The site on this bacterial NIF system FeS cluster assembly NifU C-terminal domain-containing protein posed a mixed chemical problem. Its helices and loops set nonpolar side chains beside hydroxyls and charged groups, so a binder had to cover greasy surface without stranding polar atoms. All structures and binding outcomes here were computed predictions, and none was measured.

Target sequence: MDSKEKTIELIEQALETVRPYLHADGGDVKFVELTDDMTVKLELQGSCQSCPMSAMTFRAGLEESIRKAVPYVNKVVSSNVPELA

Starting nanobody (VHH): QVQLQESGGGLVQAGGSLRLSCTTSGFTSSLKIISWFRQAPGEEREFVGAINLIVDVTYYADSVKGRFTISRDNAKNTFYLQMNSLKTEDTAVYYCAASKSFMANFPDEGELNYWGQGTQVTVSS

The two are predicted to dock like this:
Amino acid sequence: MDSKEKTIELIEQALETVRPYLHADGGDVKFVELTDDMTVKLELQGSCQSCPMSAMTFRAGLEESIRKAVPYVNKVVSSNVPELA
Amino acid sequence: QVQLQESGGGLVQAGGSLRLSCTTSGFTSSLKIISWFRQAPGEEREFVGAINLIVDVTYYADSVKGRFTISRDNAKNTFYLQMNSLKTEDTAVYYCAASKSFMANFPDEGELNYWGQGTQVTVSS
Repeated sequence: MDSKEKTIELIEQALETVRPYLHADGGDVKFVELTDDMTVKLELQGSCQSCPMSAMTFRAGLEESIRKAVPYVNKVVSSNVPELA
Repeated sequence: QVQLQESGGGLVQAGGSLRLSCTTSGFTSSLKIISWFRQAPGEEREFVGAINLIVDVTYYADSVKGRFTISRDNAKNTFYLQMNSLKTEDTAVYYCAASKSFMANFPDEGELNYWGQGTQVTVSS
């Protein structure tokens, strides 16, 4: 298993730890892509996709879950979340 | 039924410190987010800071970063707002608020379902 494949596995495991809480909210999350510059691309689903979410909320919920498992990630993004500068 | 009660407000000199408490009761294990807001007279309520209880991460408004800290005492079902280096512009009624939703947009007061009654903080010069 190469380094990128292992990193993706760790990302998916981190998402699984919080997925029950997302499901309780009526939402979900999909891992889309890990880029060469170590950007994690996610897609929010269900109730999580229908309202724009603050960057603070995204960081405090999903991004931090991933960073605890994969500290060397460059950034974590989703289409409904604005990036902080 | 979730209930929140703030305490610890009072009068303090500028440069001083004060610790607010938010005591929670009723099905508190279901809470995912605790947020602090404040409202000065004639102003809209503004976000101060929040903690996500599942991932144990805090975030703060820029105006209070480095001066205010949120912490928790699970044994007492209590959350704290430690306020240091207080300024006269920190004078406000402080509220704690909560949500059972993991991804609640916690800087938006409309996203919090449970609210305390508030505690007055007055910072004199």

Residues were numbered sequentially along each chain, not by an antibody scheme. In the starting model, the binder's CDR2 reached target Y21 and the helix from M56 to K68. CDR3 laid F102, M103 and F106 against largely nonpolar surface and hydrogen-bonded to target D25, S54 and T57. Each variant was made from and compared with the reference, the best design up to that point.

With N105Y, predicted affinity decreased. The CDR3 asparagine had hydrogen-bonded to target S54 and T57, whereas tyrosine only grazed T57, and binder F106 lost its packing against target T57 and A60. The ring probably fitted poorly where a short polar group had met the hydroxyls.

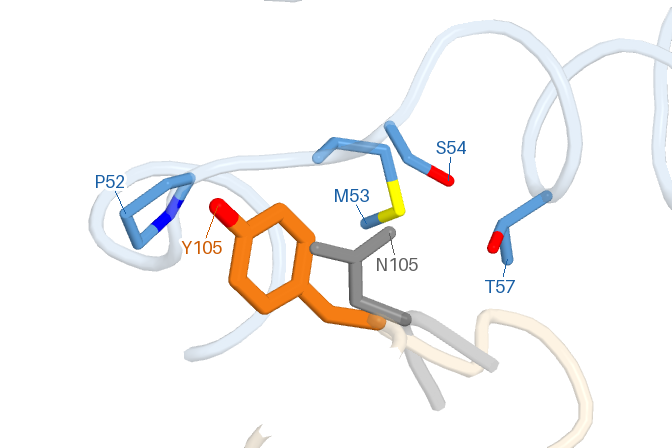
N105Y beside target S54 and T57, with the old side chain gray, the new one orange and target residues blue. Throughout, dashed lines are the polar contacts of just the one model drawn; the text goes by what most predictions agree on, which may be fewer bonds.

N105D improved the modelled interface and became the reference. Aspartate kept the hydrogen bonds to target S54 and T57 and added packing against S54, although binder V57 lost contact with target A60. A carboxylate of nearly the same shape as the amide may have suited these hydrogen-bond donors.

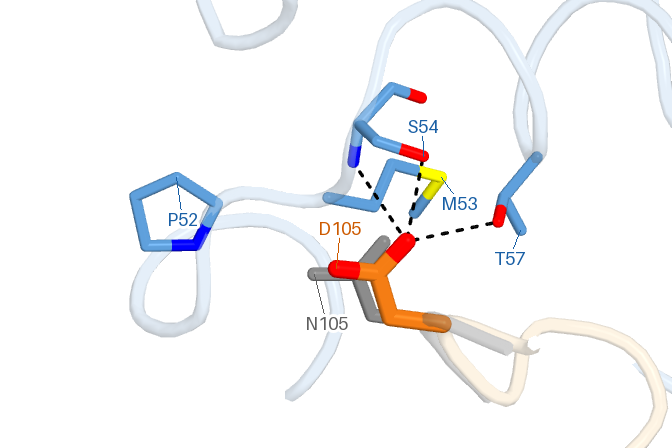
N105D with target P52, M53, S54 and T57.

Predicted affinity increased with L53I/V57S/P107G, and all three changes were carried forward. In CDR2, serine retained valine's contact with target E64, packed against A60 and hydrogen-bonded to its backbone, while binder V55 settled onto target G61, E64 and S65. Binder position 53 made no steady contact in either form. Glycine gave up most of proline's contact with target M56. Binder F47 also left that methionine, M103 left target L62, and D105 lost its bond to the target S54 backbone. The smaller serine plausibly let CDR2 sit closer to the helix, though this variant alone could not assign credit.

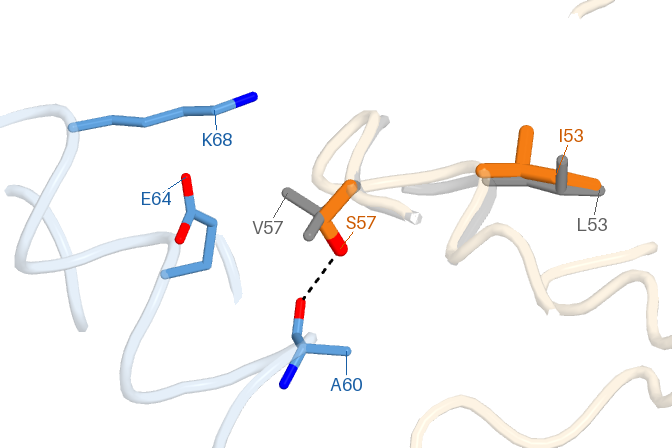
V57S and L53I with target A60, E64 and K68.

The modelled interface deteriorated with V55I. Isoleucine kept the contacts with target G61 and E64 and the backbone hydrogen bond to K68, but lost S65. Binder S57 and Y59 also lost packing on target A60 and R59, respectively, suggesting that even one extra carbon disturbed the seating of the loop.

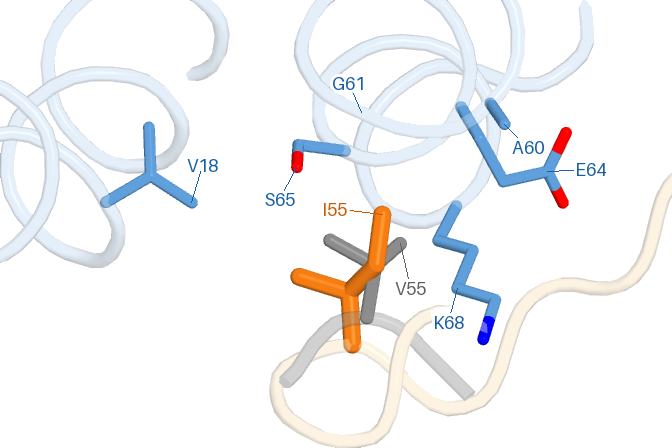
V55I among target G61, E64, S65 and K68.

V55Y brought a large decrease in predicted affinity. Tyrosine touched target G61, E64, S65 and K68, but the backbone hydrogen bonds from binder positions 55 and 56 to that lysine disappeared. Packing by the ring apparently could not make up for them.

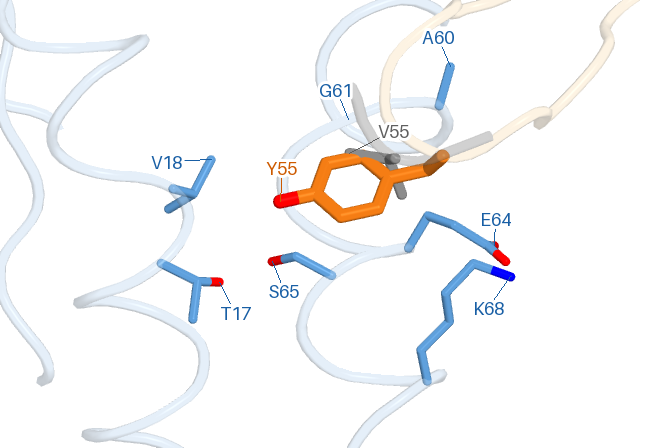
V55Y with target G61, E64, S65 and K68.

Under K32L/D56P/S57M, the modelled interface deteriorated sharply. Leucine in CDR1 still lay against target Y21. Methionine covered target A60 and E64 without serine's hydrogen bond, and both binder V55 and the new proline lacked the earlier backbone bonds to target K68. Proline restricts backbone shape and methionine has no hydroxyl, so either could have contributed.

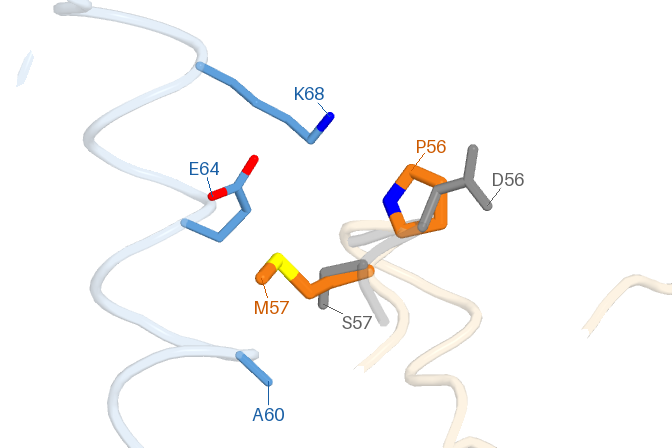
S57M and D56P near target A60, E64 and K68.

I54A decreased predicted affinity. Alanine at this CDR2 position still touched target Y21, so the contacts did not explain the result. Isoleucine may simply have covered more of the aromatic ring.

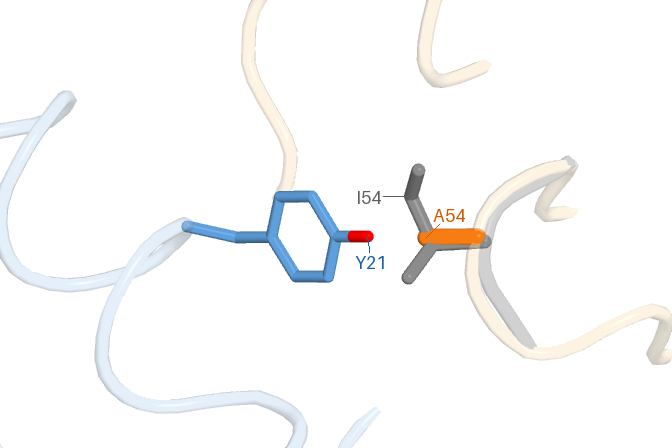
I54A beside target Y21.

For S101R/M103Q/F106L, all in CDR3, the modelled interface deteriorated. Arginine rested against target D25 without serine's hydrogen bond, despite its complementary charge. Glutamine lost methionine's contact with target C48, and leucine lost phenylalanine's with target A60, though its backbone bonded to target T57. The cost of each change could not be separated.

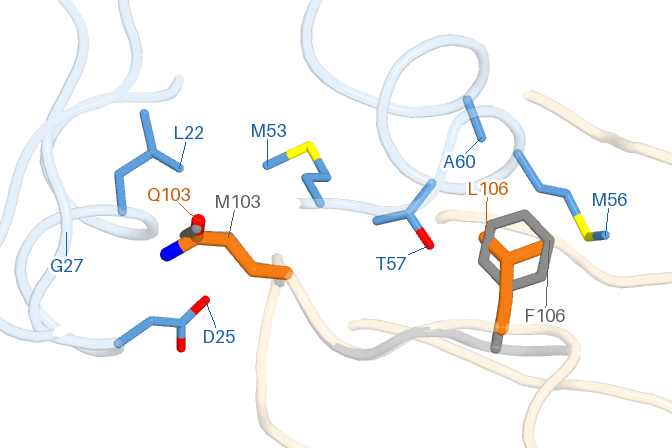
M103Q and F106L with target L22, D25, M53, M56, T57 and A60.

Restoring valine with S57V decreased predicted affinity greatly. Valine touched target A60 and E64 but could not hydrogen-bond to the A60 backbone through its side chain, and binder V55 lost its packing on target G61, E64 and S65. This isolated reversal supported the inference that serine both anchored CDR2 and made room for V55 to reach the helix.

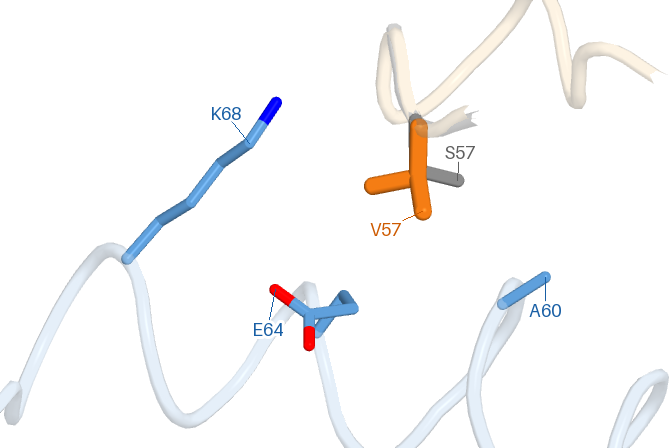
S57V near target A60, E64 and K68.

A marked deterioration of the modelled interface followed M103L/F106H/G107M. Leucine preserved the contacts at binder position 103, and the new methionine reached target M56. Histidine, however, kept only target M56 from phenylalanine's footprint, and binder A104 lost its backbone bond to target T57. The smaller, more polar ring was a plausible cause, but was not tested alone.

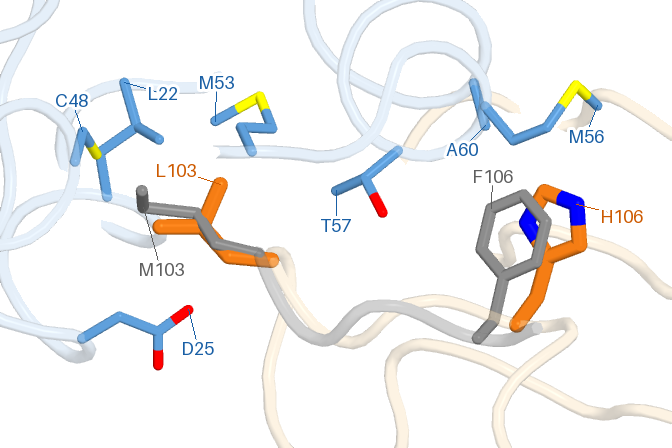
M103L and F106H with target L22, C48, M53, M56, T57 and A60.

Predicted affinity decreased steeply with K32L/V55E/Y59F. No reliable binding arrangement emerged, leaving no new contacts to interpret. In the reference, binder K32 had touched target Y21, V55 had lain against target E64, and Y59 had met target M56, R59 and L84. Repulsion between the new glutamate and target E64 was one possible explanation.

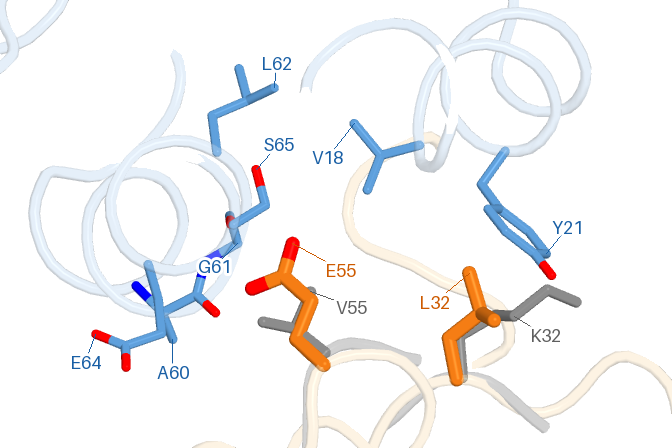
V55E and K32L, laid onto the reference pose, with target Y21, G61, E64 and S65.

K32R left predicted affinity essentially unchanged, and lysine was retained. Both side chains lay against target Y21, consistent with their similar long, positively charged shapes.

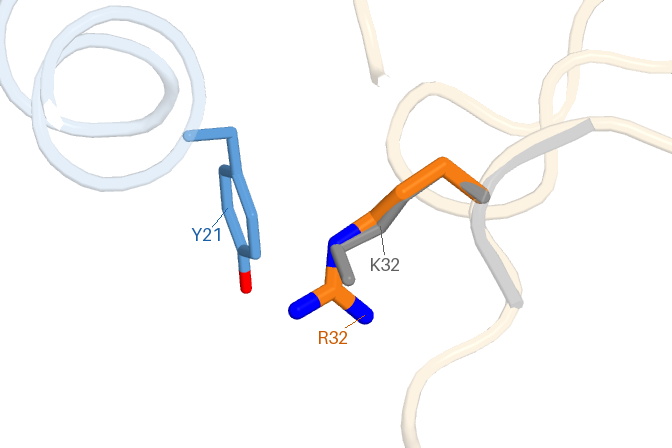
K32R next to target Y21.

With I54L/S57I/G107K, the modelled interface deteriorated severely, and the binder could not be placed with confidence. The changes altered a contact with target Y21, removed the hydroxyl that had bonded to target A60, and added a charge where glycine had skimmed target M56. Losing serine fitted the earlier pattern, but no contacts were available to confirm that reading.

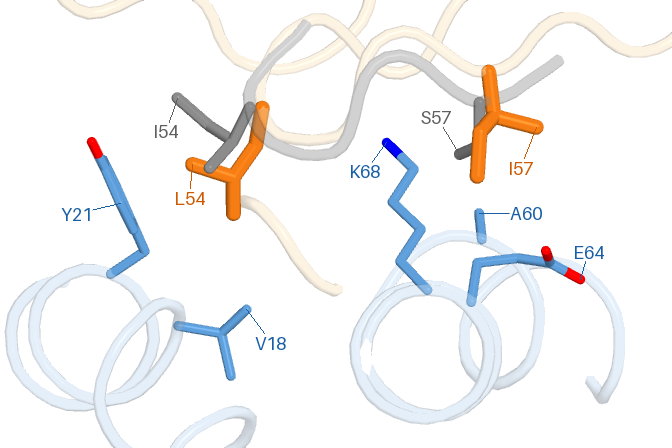
S57I and I54L with target Y21, A60, E64 and K68.

V55R on its own caused a large decrease in predicted affinity and yielded no dependable pose. Arginine might in principle have paired with target E64, but it was probably too long for the place valine had occupied against target G61 and S65.

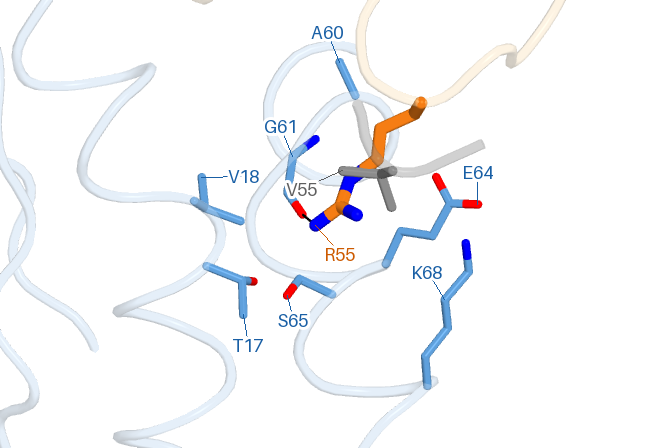
V55R among target G61, E64, S65 and K68.

The modelled interface deteriorated greatly with V55I/S57V/F106Y. Isoleucine again lost target S65, and valine lost the bond to target A60. The new tyrosine bonded to the backbone of target M56 but left T57, while binder Y59 traded packing on target M56 and L84 for bonds to the helix backbone. Both CDR2 changes had already been unfavorable alone, so the effect of F106Y remained uncertain.

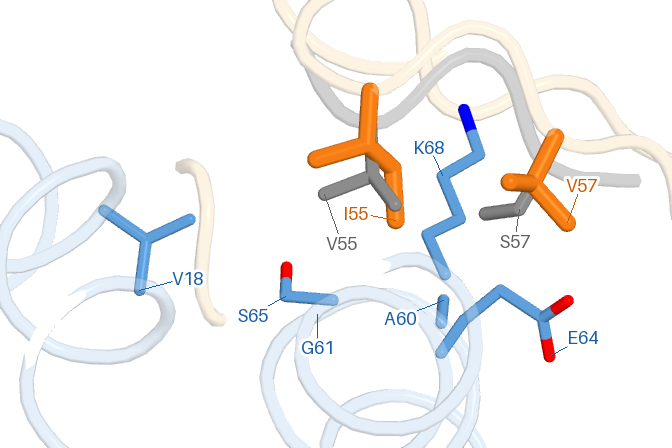
V55I and S57V with target A60, G61, E64, S65 and K68.

Predicted affinity held about level with K100L/D105S/G110E, which was not adopted. Binder K100 had only brushed target D25, and neither its replacement nor either residue at 110 made steady contact. Serine lost aspartate's hydrogen bond to target S54 and only lightly touched S54 and T57. That bond therefore seemed dispensable here, unless the other changes compensated.

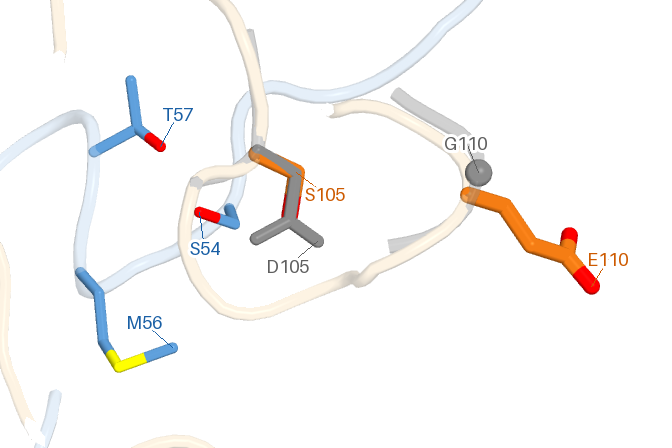
D105S and G110E with target S54, M56 and T57.

S57Y decreased predicted affinity by a wide margin. Tyrosine reached target R59 as well as A60 and E64, but the hydrogen bond to the A60 backbone vanished. Binder V55 lost target G61 and S65, and binder D56 lost its bond to target K68, as though the ring had propped CDR2 away from the helix.

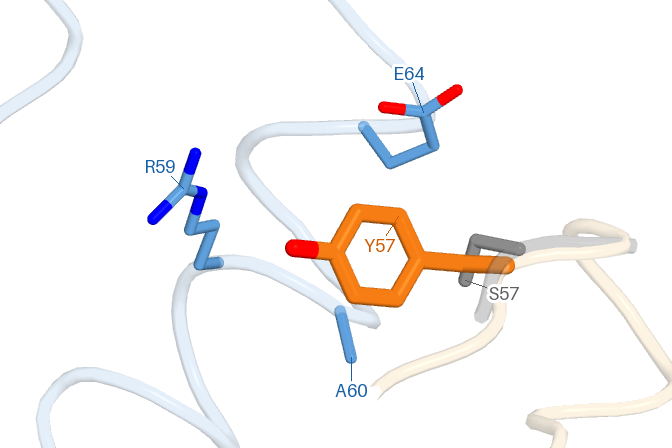
S57Y near target R59, A60 and E64.

The best design overall was L53I/V57S/N105D/P107G. Its modelled interface was greatly improved over the start and was predicted with moderate confidence.

Final sequence: QVQLQESGGGLVQAGGSLRLSCTTSGFTSSLKIISWFRQAPGEEREFVGAINIIVDSTYYADSVKGRFTISRDNAKNTFYLQMNSLKTEDTAVYYCAASKSFMADFGDEGELNYWGQGTQVTVSS

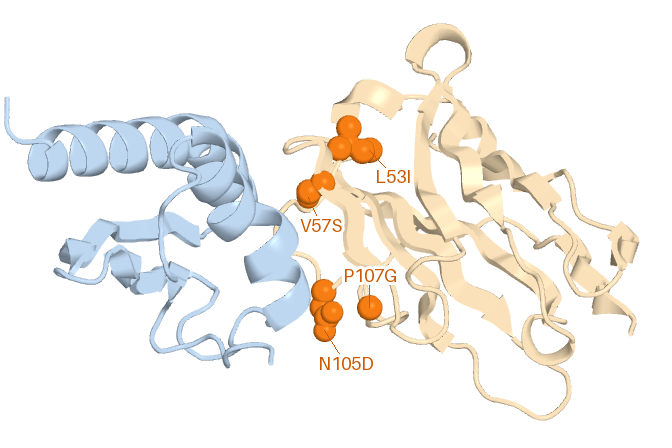
The final complex, with the target pale blue, the binder pale orange and side chains that differ from the start as orange spheres.

The predictions favored a compact CDR2 against the target helix: serine at binder 57 to bond to the target A60 backbone, valine at 55 against target G61, E64 and S65, and a backbone at 55 and 56 able to engage target K68. Beside target Y21, they preferred isoleucine to alanine at binder 54 and accepted lysine or arginine at 32. At binder 105 they favored a short polar side chain near target S54, with aspartate ahead of asparagine and serine tolerated in combination.

The best model also kept binder S101 bonded to target D25, F102 and M103 on the nonpolar patch around target L22, and the rings of Y59 and F106 on target M56, although none of these was changed alone. What the predictions most clearly disfavored was added bulk at binder 55 or 57, along with tyrosine at 105. A larger side chain could touch more of the target and still cost the loop its hydrogen bonds.